The target is a RusA family crossover junction endodeoxyribonuclease from Sutterella wadsworthensis.

Target sequence: MVKLNIPGTPQGKARPRFSRTGHAYTPDETRRYEARVAVLGKYAMCNRDIMRRAVKISILAAFPVPASYSQKRRAACLQGCERPAKKPDMDNIIKIICDGLNGIAWKDDAQVVEVSAAKTYAEFPSVTVYIEELS

Starting nanobody, numbered sequentially along the chain: EVQLVESGGRLVRTGGSLRLSCAASGSISSISALGWFRQAPGKEREVVALILLDLDEIWHADFVKGRFTISRDNAKNTVYLQMNSLKPEDTAVYYCAAFNKSSKKAYWGQGTQVTVSS

Computed backbone of the complex, before any changes:
């Protein structure tokens, strides 16, 4: 099992944007976040061989509690009574994590056969990823 | 084949400043990422700052934003972490890390202890 922690507010994969001449491009922030996922994935692999069998991943996306919330509401968020029903969408979070780890933790995204993911609040925002190669 | 040696960790008072250094040697021509990590007692190792050489990008974790600065001297093959406005919660062993894209290996230094007294 490999554990990866990506500090900071969860980001999601942006849809490709097109220039006025029709060239596809990805916003700089998305590209930078994905690159950080890849580098942190490399460090988390700790010189292990890339996974070549079926892979299960678990993603916990921890969001910051907005500063404007009351102390009562903040406590409810941190206790799990209120969850972040906000952007980025969970599918986009899963996508940017998988794109960043493709060729890093596993050879091909087709190897990912099971995904679990949740959004929560935390005092220190981050995305935690657990990666398990299945027998 | 890549050796990383940290230095500069010491005891410092709250509000103080410190500069950590990491000398890289060996097969360093293919290094594509550099970073500083830290590990406090009883906690997991966490990333502090990164240089992504292929993207010409520097990144700092939010918990050190505005206080710490990662930098690099290519001529000396040295990575620095300038640490200002230090707090007791910055007390940790600080590790230098490098990724070599040719060998596809990550390398770690031995760590240097930073202690911030109240």
């Amino acid at each position: 099992m490999v554990k990866l922690n990506i500090p900071g507010t969860p980001q999601g994969k942006a849809r490709p944007r097109f220039s006025r001449t029709g060239h596809a491009y990805t916003p700089d922030e998305t590209r930078r976040y994905e690159a950080r996922v890849a580098v942190l994935g490399k460090y988390a692999m700790c010189n292990r061989d890339i996974m070549r069998r079926a892979v299960k991943i678990s993603i916990l996306a921890a969001f910051p509690v907005p500063a404007s919330y009351s102390q009562k509401r903040r406590a409810a968020c941190l206790q799990g009574c209120e969850r972040p029903a906000k952007k980025p969408d969970m599918d986009n979070i899963i996508k940017i994590i998988c794109d960043g780890l493709n060729g890093i933790a596993w050879k091909d995204d087709a190897q990912v056969v099971e995904v679990s993911a949740a959004k929560t609040y935390a005092e220190f925002p981050s995305v935690t990823v657990y990666i398990e190669e299945l027998s | 084949e890549v050796q990383l040696v940290e230095s500069g960790g010491r005891l410092v008072r709250t509000g103080g400043s410190l500069r950590l250094s990491c000398a890289a040697s060996g097969s360093i021509s293919s290094i594509s990422a550099l970073g500083w990590f830290r590990q406090a007692p009883g906690k997991e190792r966490e990333v502090v700052a990164l240089i992504l050489l292929d993207l010409d990008e520097i990144w700092h974790a939010d918990f050190v934003k505005g206080r710490f600065t990662i930098s690099r001297d290519n001529a000396k093959n040295t990575v620095y972490l300038q640490m200002n406005s230090l707090k007791p919660e910055d007390t940790a062993v600080y590790y230098c890390a490098a990724f070599n894209k040719s060998s596809k290996k990550a390398y770690w230094g031995q760590g240097t202890q930073v202690t911030v007294s109240s």

All structures and outcomes here come from computation, not experiment.

The first mutant, L34Y+A98W, enlarges binder residues in CDR1 and CDR3 that only graze the target's Tyr43. The predicted effect on binding is neutral. Despite new contacts elsewhere, both rings remain at the fringe of Tyr43, which may be why they add nothing. The starting nanobody remains the working design.

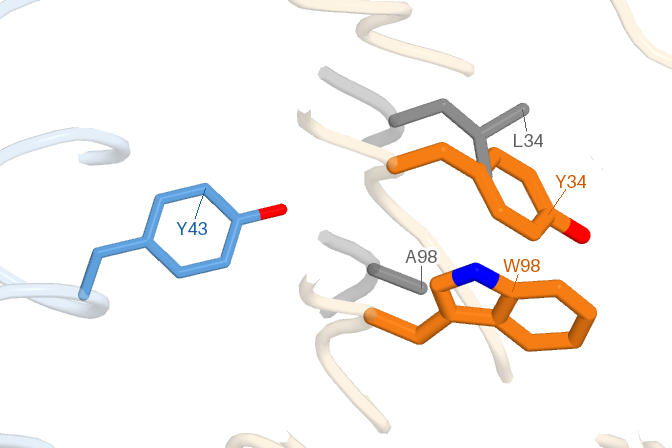
L34Y+A98W near target Tyr43, with old side chains in gray, new ones in orange and target residues in blue. These views use one predicted model apiece and draw its polar contacts as dashes; a bond that most other predictions lack is treated as absent in the text.

L34Y+L50W repeats the tyrosine and replaces CDR2's Leu50, which rests against the target's Val39 and Leu40. The computed verdict is a badly impaired binder. No reliable binding pose emerges. Since L34Y was tolerated in the previous pair, the likelier culprit is a tryptophan too bulky to fit against the target helix.

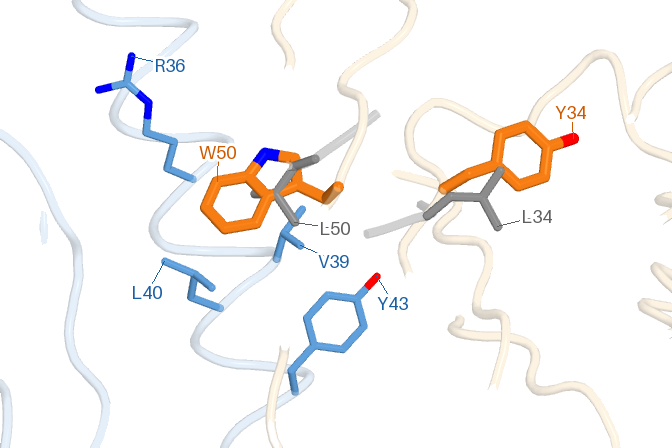
L34Y+L50W with target Arg36, Val39, Leu40 and Tyr43.

E57D+K104R alters the binder's Glu57, salt-bridged to target Arg32 and Arg36, and its Lys104, which brushes target Asn47. The pair is predicted to make a tighter binder. The shorter Asp57 keeps both salt bridges, while Arg104 hydrogen-bonds to the backbone of target Gly103. Either change could be responsible, and both enter the working design.

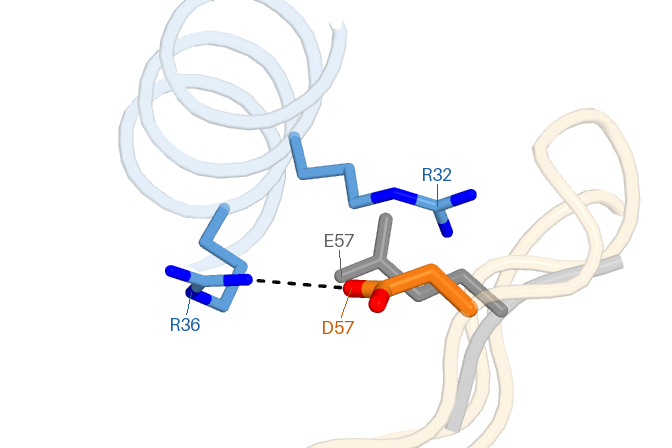
E57D with target Arg32 and Arg36.

I58T+A106H replaces the binder's Ile58, which has no lasting target contact, and Ala106, which lies against target Tyr43. With these changes, the modelled complex seems more loosely bound. Yet His106 touches target Tyr43, Cys46 and Asn47, and hydrogen-bonds to Asn47 and the Lys42 backbone. These contacts don't explain the loss.

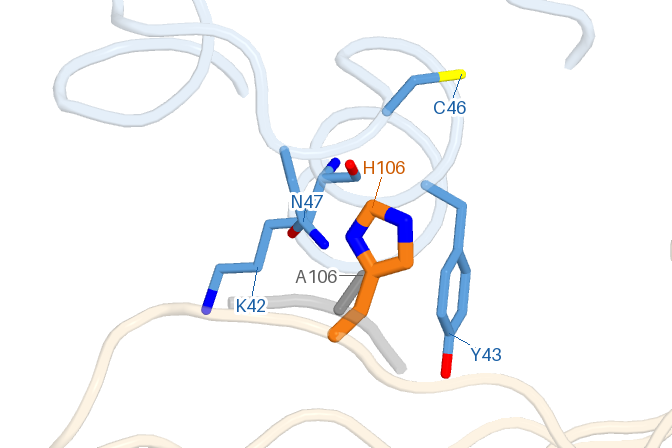
A106H with target Lys42, Tyr43, Cys46 and Asn47.

In G35K+L52I, the binder gives up Gly35, at the edge of target Tyr43, and Leu52, which meets target Ala35, Arg36 and Val39. This mutant is predicted to fall far short of the working design, and it cannot be placed confidently on the target. A long, charged lysine may not fit where glycine sat, though isoleucine's branching could also matter.

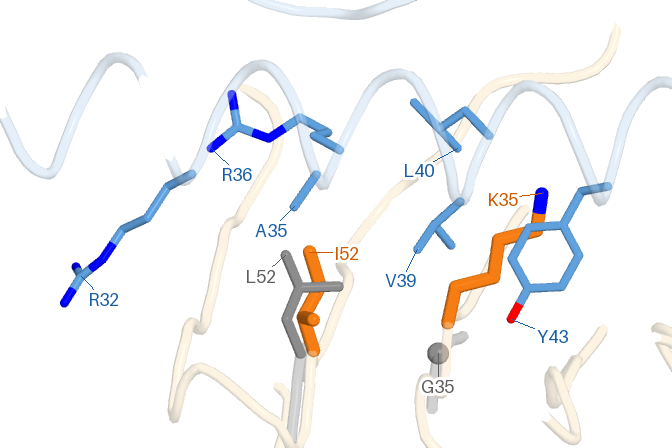
G35K+L52I with target Ala35, Arg36, Val39 and Tyr43.

A106Q changes only the CDR3 alanine beside target Tyr43. It makes predicted binding weaker. Gln106 hydrogen-bonds to the target backbone at Lys42 and Tyr43, but binder Leu52 loses touch with target Arg36. Accommodating the longer side chain may shift the binder unfavorably.

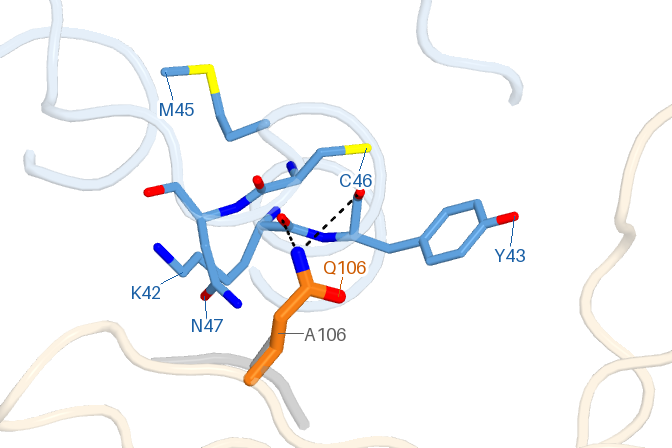
A106Q with target Lys42, Tyr43 and Asn47.

A33W+L52W puts tryptophans in place of the binder's Ala33 and Leu52, both in contact with target Val39. The expected effect on binding is strongly negative. No dependable pose is found, plausibly because two large rings crowd the same stretch of helix.

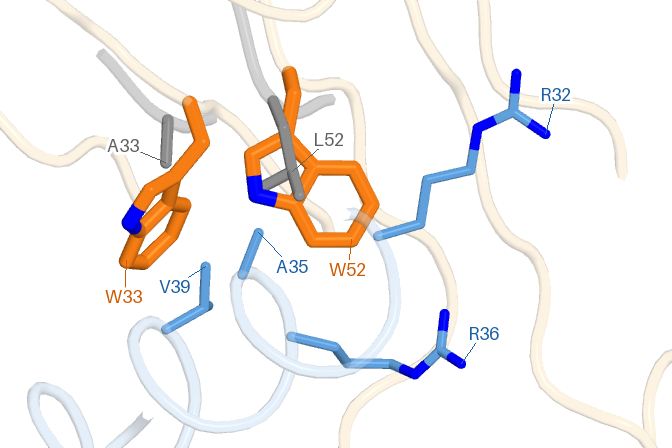
A33W+L52W with target Arg32, Ala35, Arg36 and Val39.

N100M+K101R changes two CDR3 residues that make no consistent contact with the target. The predicted verdict is an improved binder, and both changes are kept. The backbone of Met100 hydrogen-bonds to target Lys42, which Arg101 just reaches. Target Tyr43 now lies against the binder's Arg45 and parts from its Ala97 and Ala106, suggesting that the interface has settled differently.

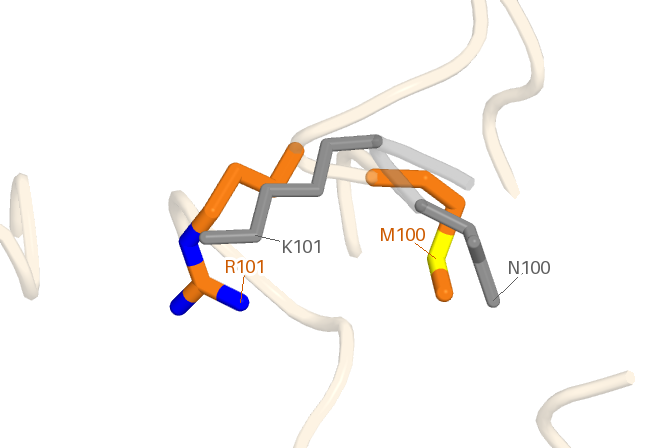
N100M+K101R on the binder.

A106Q is now applied to this working design, where Ala106 makes a backbone hydrogen bond to target Asn47. The calculations say it likely makes a tighter binder, so it is carried forward. Gln106 keeps that bond and adds one to the backbone of target Lys42. The same change hurt earlier, so the altered CDR3 may give glutamine room it previously lacked.

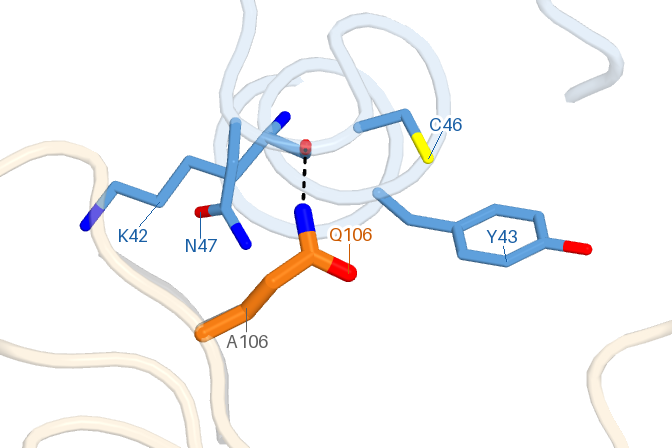
A106Q with target Lys42, Tyr43, Cys46 and Asn47.

A33V+D57E enlarges the binder's Ala33, next to target Val39, and Asp57, salt-bridged to target Arg32. With this pair, the computed complex seems much more loosely bound. Both positions keep their partners, but binder Arg45 loses its backbone hydrogen bond to target Tyr43. The extra bulk may nudge the binder out of position.

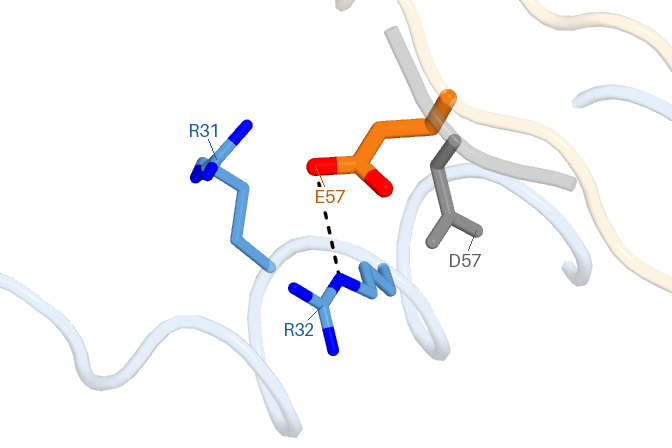
D57E with target Arg31 and Arg32.

S103D+R104K replaces the binder's Ser103, which skims target Lys42, and Arg104, now lying against target Ile50 and Ile104. This mutant matches the working design in predicted binding and is not adopted. Asp103 finds no stable partner, while Lys104 rests on target Gly103 and Ile104, so either long, basic side chain may serve.

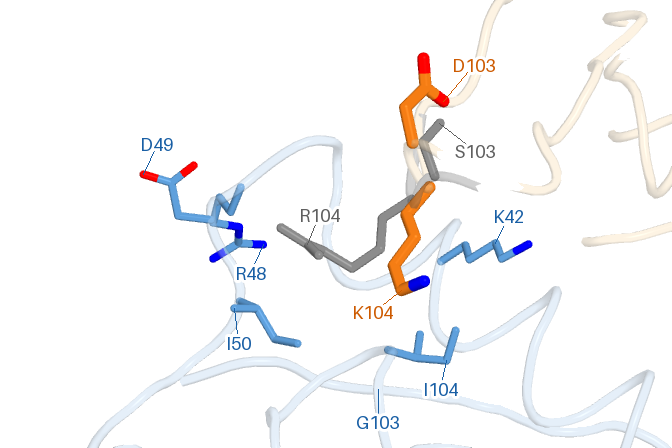
S103D+R104K with target Lys42, Ile50, Gly103 and Ile104.

W59Y+F99I changes two binder aromatics: Trp59 sits against target Pro7 and Arg36, and Phe99 against target Val39, Lys42 and Tyr43. The pair makes modelled binding much weaker. The smaller replacements keep those neighbors, and Tyr59 adds a hydrogen bond to the Pro7 backbone. However, binder Arg45 and Met100 lose their backbone hydrogen bonds to the target, hinting that one or both original rings help seat the binder.

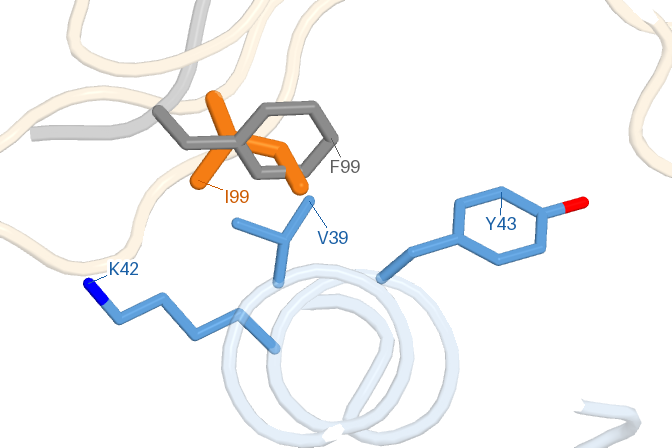
F99I with target Val39, Lys42 and Tyr43.

S32N+L52N swaps out the binder's Ser32, marginally in contact with target Lys42, and Leu52, which leans on target Ala35. The predicted effect on binding is positive, and the pair joins the working design. Asn32 hydrogen-bonds to Lys42, while Asn52 only grazes target Ala35 and Val39. The new bond may outweigh the lost packing, though neither change is tested alone.

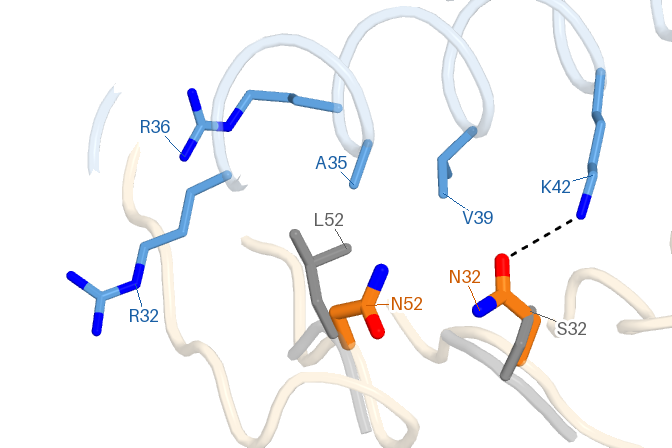
S32N+L52N with target Ala35, Val39 and Lys42.

R101K+Q106A restores two starting residues. The binder's Arg101 lightly touches target Lys42, and its Gln106 hydrogen-bonds to that residue's backbone. The computed verdict is an impaired binder. Both contacts disappear, as does the bond from binder Asn32 to Lys42, which suggests that holding this lysine matters.

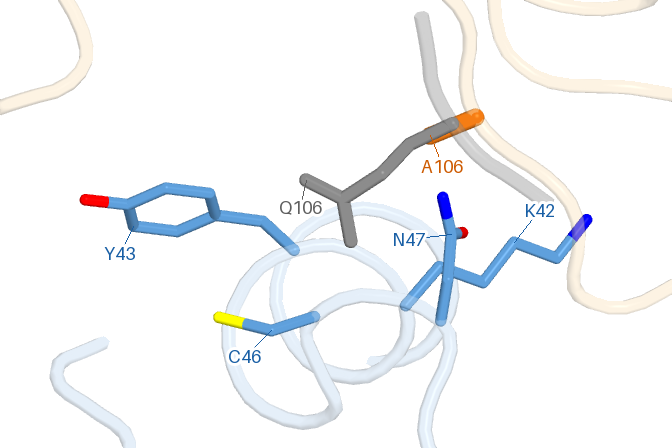
Q106A with target Lys42, Tyr43, Cys46 and Asn47.

L50F+F99D replaces the binder's Leu50, against target Val39, and Phe99, which spans target Val39, Lys42 and Tyr43. The pair is expected to make a far looser binder. Phe50 still meets Val39 and Asp99 forms a salt bridge with Lys42, but binder Asn32 and Arg45 lose their hydrogen bonds to the target. A partly buried charge may be a poor trade for an aromatic ring, and Phe50 may add crowding.

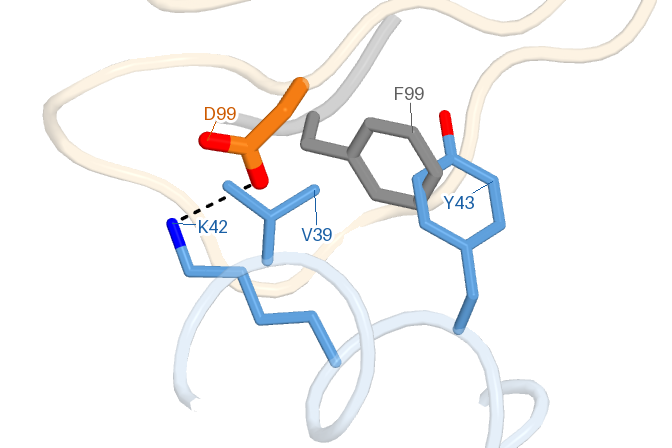
F99D with target Val39, Lys42 and Tyr43.

The best design overall carries S32N+L52N+E57D+N100M+K101R+K104R+A106Q. It has a confidently modelled interface and is predicted to bind far better than the starting nanobody.

Final sequence: EVQLVESGGRLVRTGGSLRLSCAASGSISSINALGWFRQAPGKEREVVALINLDLDDIWHADFVKGRFTISRDNAKNTVYLQMNSLKPEDTAVYYCAAFMRSSRKQYWGQGTQVTVSS

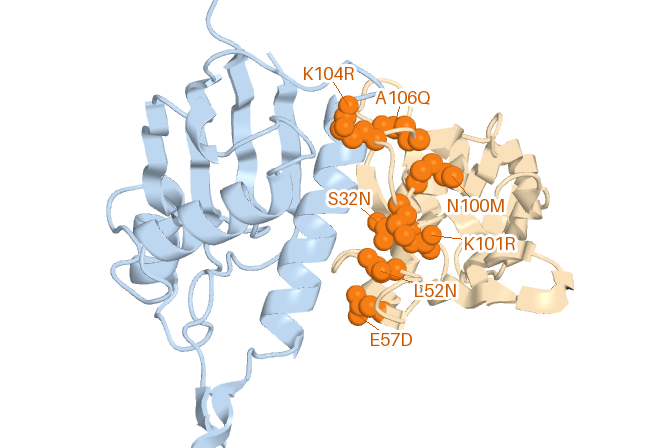
The final complex, with the target in pale blue, the binder in pale orange and side chains that differ from the start as orange spheres.

The predictions favor a binder that covers the target helix at Val39, Leu40 and Tyr43 with nonpolar side chains: small Ala33, medium-sized Val47 and Leu50, and aromatic Phe37, Phe99 and Trp108. The binder's Trp59 extends this patch to target Pro7 and Arg36.

Around it, they favor acidic binder residues, with Glu44 facing target Lys3 and Asp57 facing target Arg32 and Arg36, plus a long, basic side chain at binder position 104. Target Lys42 makes hydrogen bonds with the binder's Asn32, Met100 backbone and Gln106, although that glutamine helps only once N100M+K101R is present.

Judging from paired changes, the things to avoid are added bulk at binder positions 33, 35 and 50, and replacing Phe99 with a smaller or charged residue. An extra hydrogen bond or salt bridge does not guarantee better predicted binding, especially when contacts elsewhere are lost.